The target is an HMA domain-containing protein from unclassified Elusimicrobiota.

Target sequence, possibly one domain of the protein: MRITLKIKGMRCLGCKAGVENAIKLLDGVVSAEADLGTAGLKTEFDERKTSVEKIKQAVAEAGFKVE

Starting nanobody (VHH), numbered sequentially rather than by an antibody scheme: QVQLQESGGGLVMTGGSLRLSCAVSGRTDSLYMMAWFRQAPGKEREFVSGMFWNGKYPYSADSVKDRFTISRDKTKNTVYLQMNSLKPEDTAVYYCAANDKSRRSAYGFFGAFNYWGQGTQVTVSS

Predicted complex (target, then binder):
Amino acid sequence: MRITLKIKGMRCLGCKAGVENAIKLLDGVVSAEADLGTAGLKTEFDERKTSVEKIKQAVAEAGFKVE
Amino acid sequence: QVQLQESGGGLVMTGGSLRLSCAVSGRTDSLYMMAWFRQAPGKEREFVSGMFWNGKYPYSADSVKDRFTISRDKTKNTVYLQMNSLKPEDTAVYYCAANDKSRRSAYGFFGAFNYWGQGTQVTVSS
Repeated sequence: MRITLKIKGMRCLGCKAGVENAIKLLDGVVSAEADLGTAGLKTEFDERKTSVEKIKQAVAEAGFKVE
Repeated sequence: QVQLQESGGGLVMTGGSLRLSCAVSGRTDSLYMMAWFRQAPGKEREFVSGMFWNGKYPYSADSVKDRFTISRDKTKNTVYLQMNSLKPEDTAVYYCAANDKSRRSAYGFFGAFNYWGQGTQVTVSS
């Protein structure tokens, strides 16, 4: 499954790397790529291993907010 | 195996500063990220600041940005948290944590960290 999330508080290269890694560390995530210009995060994941809710939780646990 | 040991906690007045240290020992060649977390009484553990083990891409949570900075001494296996302009709400046990490059977790971001220190108490008084 592929989704795009809008991430509040992602304003630096460290923030981009942080949110991408927080999602990539979840089992079942294939890819995560954030764009500082749009504050968008594109992710592809295996729905049998993880979920949109677990992805949003990982983003929150890493100190960011999903809009 | 990797071991983490925090130091530098203590009692400080509002507006003061502290620098926490995390000594990292053991086999560090597989480490991927380092982070500081904290847990105040009655609250859940929360992320404070993190970076890659190579020292690149440091970032801090919005609640402490502009006040706390993570860094690493590249000649030592020591990670720091510089805490400035401390407030009573910063009172907590502070933990350093790390993970291996290959680690994945079904339990979110916190579960991805497989090495943890024992914690150091920071108390900020008014």

All structures and binding outcomes described here come from computation, not from measurement.

The first step makes the replacement Y107D in the binder's CDR3, and predicted affinity falls sharply. Y107 has no stable contact with the target, yet with aspartate there the model cannot place the binder with confidence. The contacts do not explain this. One possibility is that the aromatic ring supports the shape of the loop in a way that a small, charged side chain cannot. The starting design remains the current lead.

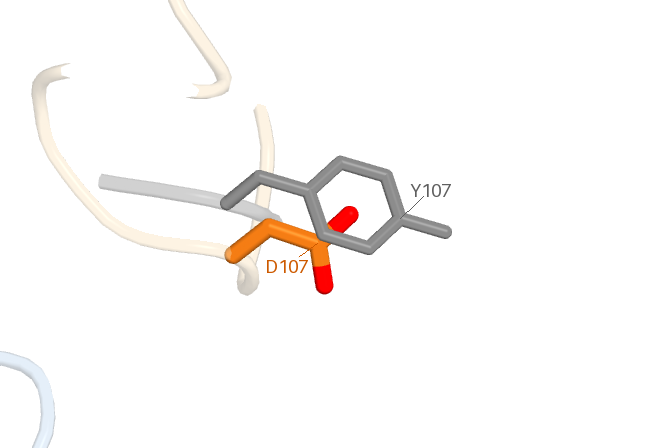
The binder's Y107D, with the old side chain in gray and the new in orange; target residues, blue in these close-ups, are too distant to appear here. In every panel, a dashed line is a polar contact in that particular model; the description keeps to bonds found in a majority of the models.

Step two combines R103E and F109Y, both in CDR3, and the variant is much less likely to bind, by the model. R103 only grazes target L25, whereas F109 rests against target A22, L25, A58, E61 and A62. No reliable complex emerges after the change. A tyrosine hydroxyl may be costly in that largely nonpolar patch, but the charge reversal at 103 could also be responsible.

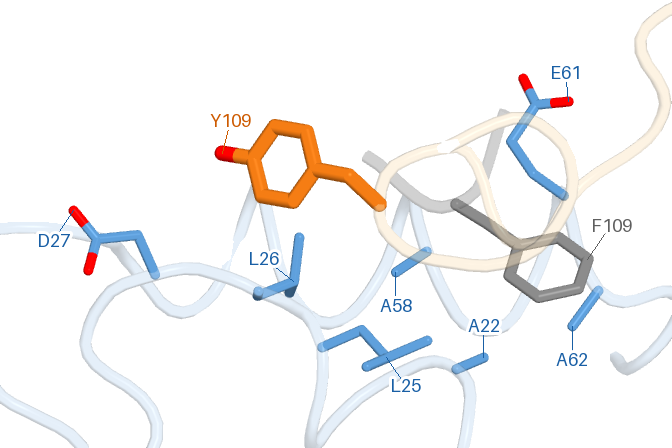
F109Y among target A22, L25, A58, E61 and A62.

Step three brings N99V, K101P and F110I into CDR3, and the design is predicted to bind more tightly. I110 lies against target E61, as the phenylalanine did, and adds a backbone hydrogen bond to it. Neither V99 nor P101 makes a lasting target contact, although proline may stiffen the loop. Elsewhere, binder Y59 gains a hydrogen bond to the backbone of target A62, while binder R104 lets go of target K24, L25 and D27. The credit cannot be divided, and all three replacements pass into the current lead.

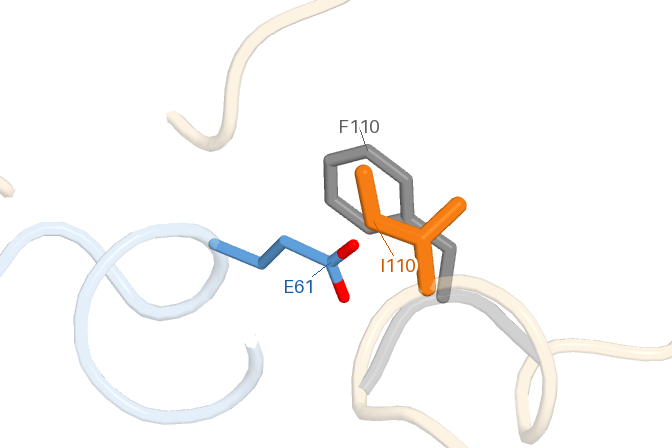
F110I beside target E61.

With Y32L in CDR1 and Y59H in CDR2, step four is expected to give a far weaker binder. In the lead, Y32 touches and hydrogen-bonds to target N21. Y59 covers target G14, C15, G18 and F64, besides bonding to A62. Glycines leave a helix surface open for a flat ring to lie on, and the smaller, more polar histidine may cover it poorly. Leucine, meanwhile, has no hydroxyl to offer N21. Either change could explain why the variant finds no convincing fit.

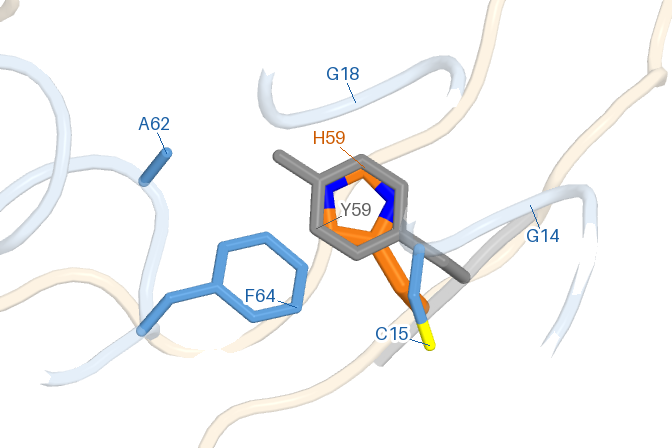
Y59H with target G14, C15, G18, A62 and F64.

Step five pairs Y57D in CDR2 with G108L in CDR3, and predicted affinity drops steeply. Y57 lies on target L13, G14 and A17, a nonpolar stretch of helix with little to offer a carboxylate. G108 just brushes target L25 and L26, and leucine there might crowd the interface or restrict the loop's backbone. The variant's position on the target is uncertain, so both readings are inferences.

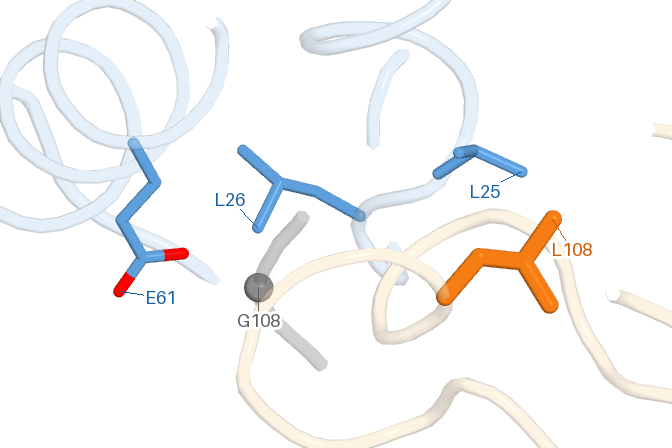
G108L, overlaid on the lead's pose, near target L25, L26 and E61.

In step six, V99R, I110Y and A112G make binding much less likely, by the model. The lead sets I110 against target E61 and A112 against target L25, while V99 has no regular partner. The replacements add a charge, enlarge one contact residue and strip the methyl group from another. Any of these might unsettle CDR3, and no dependable arrangement of the two proteins remains.

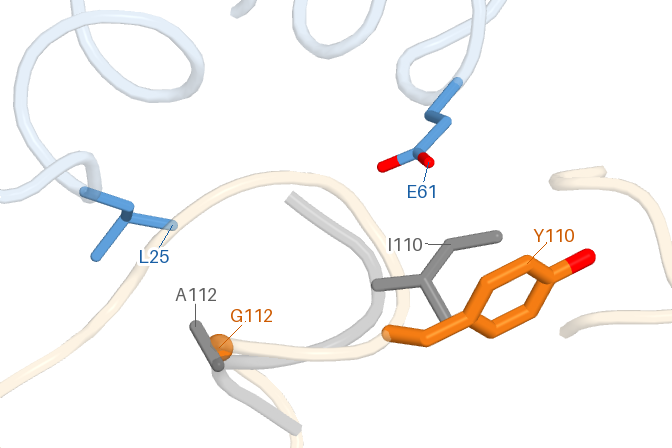
I110Y and A112G, placed on the lead's pose, with target L25 and E61.

Step seven tries Y32L, I110Y and A112L, and this variant is predicted to bind far more weakly. The original residues meet target N21, E61 and L25, respectively, and the new ones cannot be located reliably. Both shrinking and enlarging A112 have now accompanied large losses, but both variants also carry I110Y, so they do not establish that position 112 needs alanine.

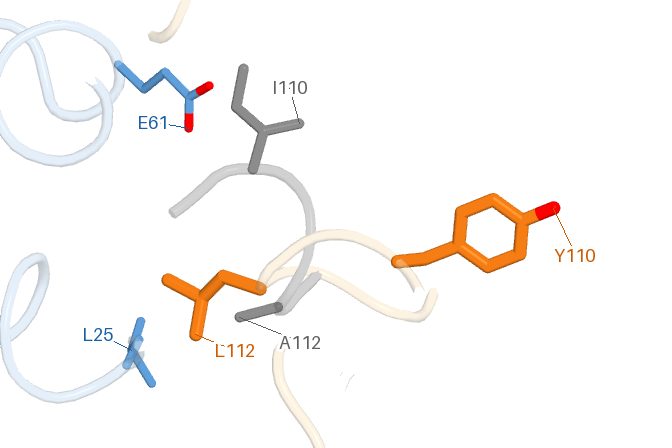
A112L and I110Y, superimposed on the lead's pose, beside target L25 and E61.

Step eight changes two CDR3 neighbours through G108W and F109Y, and predicted affinity falls a long way. F109 occupies the patch between target A22 and L25 on one helix and A58, E61 and A62 on another. A hydroxyl on this ring, with a tryptophan in place of the adjacent glycine, plausibly overfills the space. The model no longer settles on a binding mode.

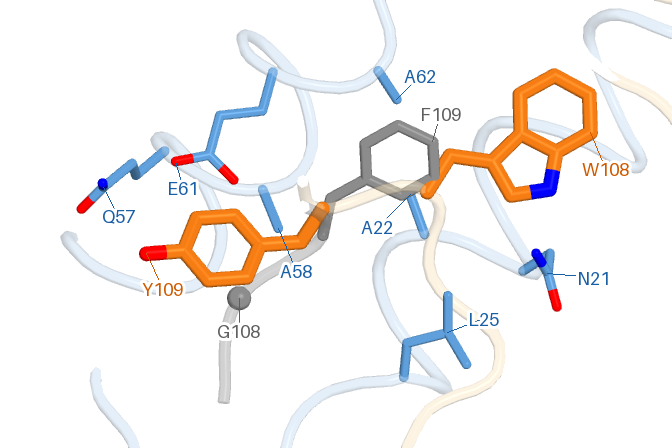
F109Y and G108W on the lead's pose, with target residues including A22, L25, A58, E61 and A62.

Y59L and Y107A, in step nine, yield what is expected to be a much weaker binder. Leucine stays hydrophobic but has neither the flat ring that covers target G14 and G18 nor a hydroxyl for the backbone of A62. Y107 only skims target L26, but step one warns against dismissing it. With no trustworthy complex to inspect, either lost tyrosine could be the cause.

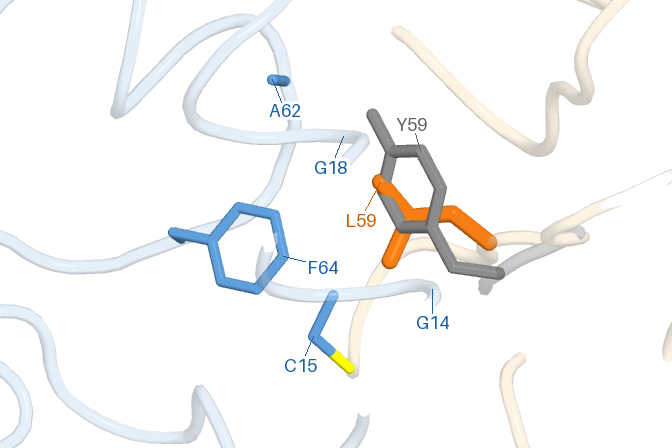
Y59L facing target G14, C15, G18, A62 and F64.

Step ten makes the replacements Y107F and F109L, and the model finds binding much less likely. Position 107, at the fringe of target L26, loses only a hydroxyl. Position 109 stays nonpolar but gives up the ring that spans the two target helices. The binder nevertheless loses its defined placement, which suggests that hydrophobicity alone is insufficient in at least one of these positions.

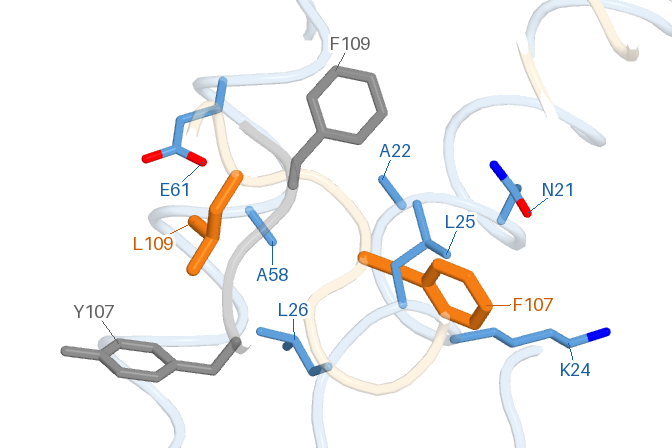
F109L and Y107F, overlaid on the lead's pose, near target A22, L25, L26, A58 and E61.

At the same positions, step eleven introduces Y107V and F109G, and predicted affinity is again far below the lead's. Glycine leaves no side chain to fill the space among target A22, L25, A58 and A62, and valine removes the aromatic ring near L26. The lack of a credible complex fits a need for large side chains here, without separating the two effects.

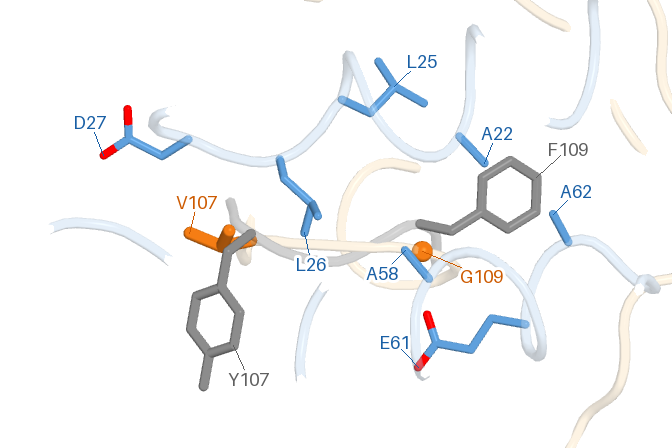
F109G and Y107V on the lead's pose, with target residues including A22, L25, L26, A58 and A62.

Step twelve tests V99F alone, and the design is predicted to bind more weakly. The phenylalanine reaches target L25, which valine did not steadily do. Binder R104 also engages L25, and binder M33 meets target N21. In exchange, binder F109 loses L25, Y32 stops resting on N21, and Y59 loses its hydrogen bond to target A62. The larger ring appears to compete with F109 for the same leucine, so a new contact may cost more than it brings. The lead keeps valine.

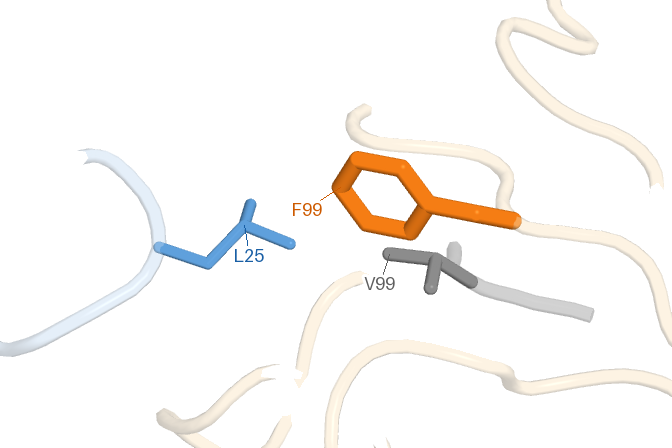
V99F next to target L25.

Step thirteen combines L31N in CDR1 with G111S in CDR3, and predicted affinity rises. Neither position holds a steady target contact before or after, so the effect is presumably indirect. Binder V99 now rests on target L25, and binder R104 lies against target K24 and hydrogen-bonds to its backbone. Binder Y32 loses its contacts with target N21, which suggests that they are dispensable in this setting. A shift in the loops could account for this, though neither replacement is tested alone. Both join the current lead.

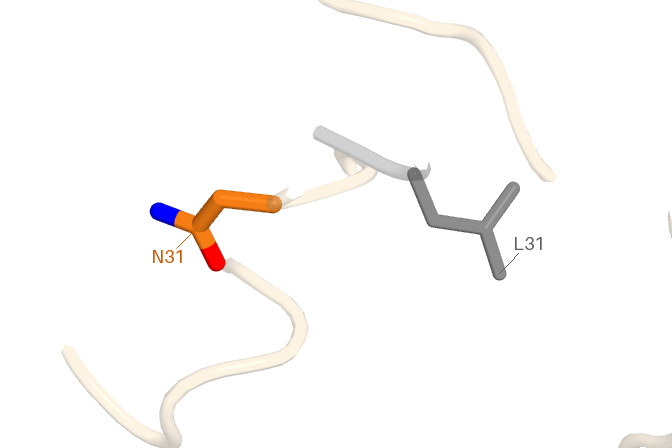
L31N, with the previous binder overlaid on the new pose and no target residue near enough to draw.

Step fourteen makes the single CDR3 replacement S105Y, and the result is expected to be a stronger binder. Serine already forms backbone-to-backbone hydrogen bonds with target L25 and D27. Tyrosine preserves them and also packs against L25, probably burying more nonpolar surface from an already anchored position. Elsewhere, binder D62 regains the salt bridge with target R11 seen in the starting design, while binder A112 loses touch with L25. S105Y is carried forward.

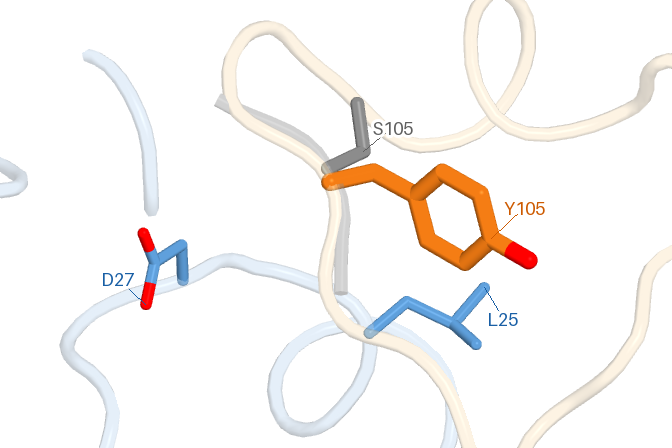
S105Y alongside target L25 and D27.

In step fifteen, Y59I, V99F and I110L lower predicted affinity greatly. The lead uses Y59 on the target surface around G14 and G18, V99 on target L25, and I110 on target E61. The variant has no well-defined docking position. Isoleucine at 59 lacks both ring and hydroxyl, and V99F was unfavourable by itself in an earlier lead, so the result says little about leucine at 110.

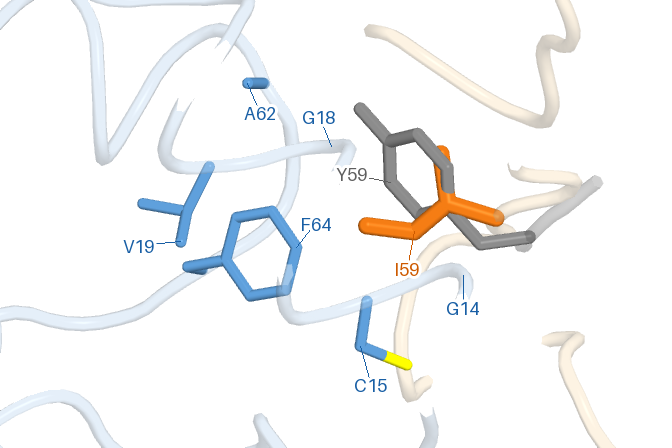
Y59I, placed on the lead's pose, with target G14, C15, G18, V19, A62 and F64.

Step sixteen introduces V99E and I110N, and the design is far less likely to bind, by the model. Glutamate puts a charge where valine touches the nonpolar target L25. Asparagine could in principle keep the backbone hydrogen bond to target E61, but offers less hydrocarbon to lay against that residue. Poorer nonpolar packing is a reasonable guess, although the modelled complex is too uncertain to confirm it.

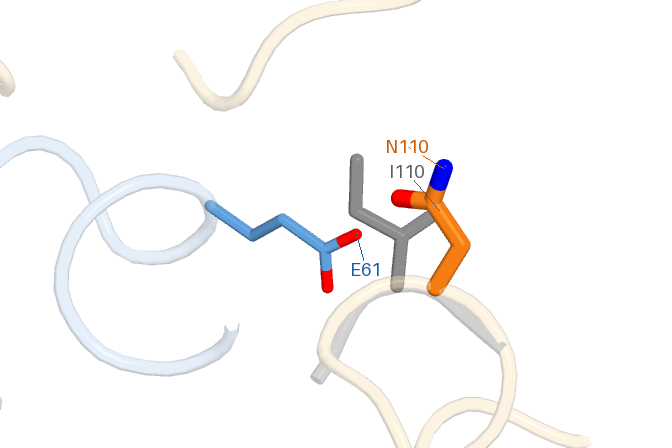
I110N, superimposed on the lead's pose, beside target E61.

Y57H and F109I come together in step seventeen, and the variant is predicted to bind much more weakly. In this lead Y57 touches target A17, while F109 fills its patch between the helices and makes a backbone hydrogen bond to target E61. The model cannot seat the variant securely. Branched isoleucine may be a poor substitute for the broad ring, and the more polar histidine may contribute too.

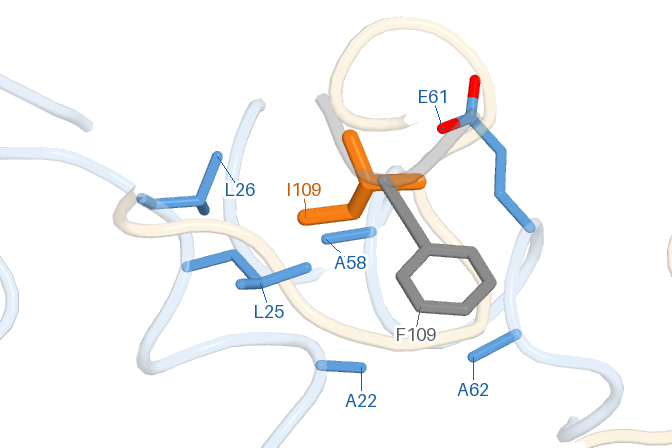
F109I on the lead's pose, among target A22, L25, L26, A58, E61 and A62.

Step eighteen applies Y105F, Y107I and F109L, and a far weaker binder is expected. Phenylalanine at 105 could in principle keep both the packing on target L25 and the backbone bonds. Suspicion therefore falls more on the rings lost from 107, which lightly touches target L26 and K54, and from 109, between the helices. No clear binding geometry remains to test this idea, and the lead is unchanged.

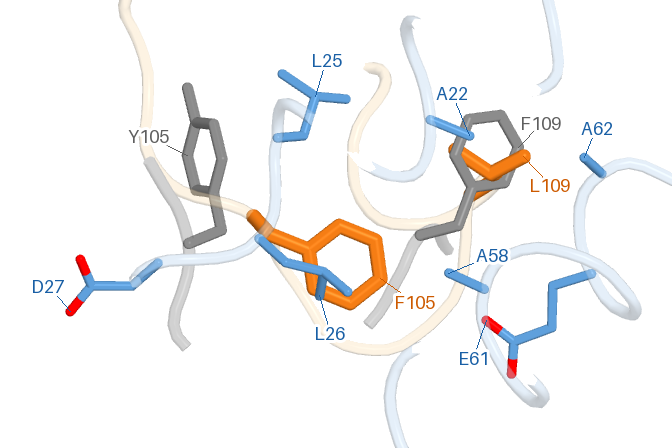
F109L and Y105F with target residues including A22, L25, D27, A58, E61 and A62.

The best design overall is the lead from step fourteen, carrying L31N, N99V, K101P, S105Y, F110I and G111S. It is predicted to bind far more tightly than the starting nanobody, and its interface is modelled with confidence.

Final sequence: QVQLQESGGGLVMTGGSLRLSCAVSGRTDSNYMMAWFRQAPGKEREFVSGMFWNGKYPYSADSVKDRFTISRDKTKNTVYLQMNSLKPEDTAVYYCAAVDPSRRYAYGFISAFNYWGQGTQVTVSS

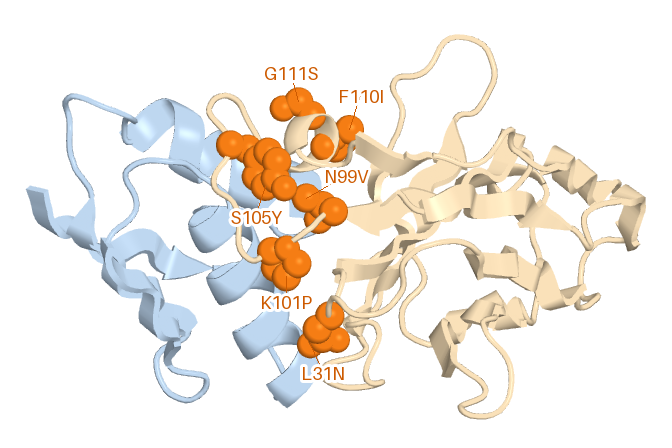
The whole final complex, with the target in pale blue, the binder in pale orange and the side chains that differ from the start as orange spheres.

For this target, the predictions favor aromatic rings on the helical surface. Binder F109 spans the patch formed by target A22, L25, A58, E61 and A62, and binder Y59 covers target G14, C15, G18 and F64 while hydrogen-bonding to the backbone of A62. Binder F47, F52 and Y57 extend this cover to target A62, N21 and A17. Around target L25, the preference is for nonpolar packing of the right size, with M33, a compact valine at 99 and a tyrosine at 105.

Polar contacts complete the favored interface. Hydrogen bonds involving the backbone link binder R104 to target K24, Y105 to L25 and D27, A106 to K54, and the hydrophobic I110 to E61, while the acidic binder D62 pairs with target R11.

The predictions argue against phenylalanine at 99 and aspartate at 107, each tested alone. They also disfavor every variant that replaces binder Y57, Y59 or F109, enlarges G108, or puts a charge at 99, although that evidence comes from combined replacements. Y107 is best retained despite its slight contact, since a residue may support an interface while hardly touching the target.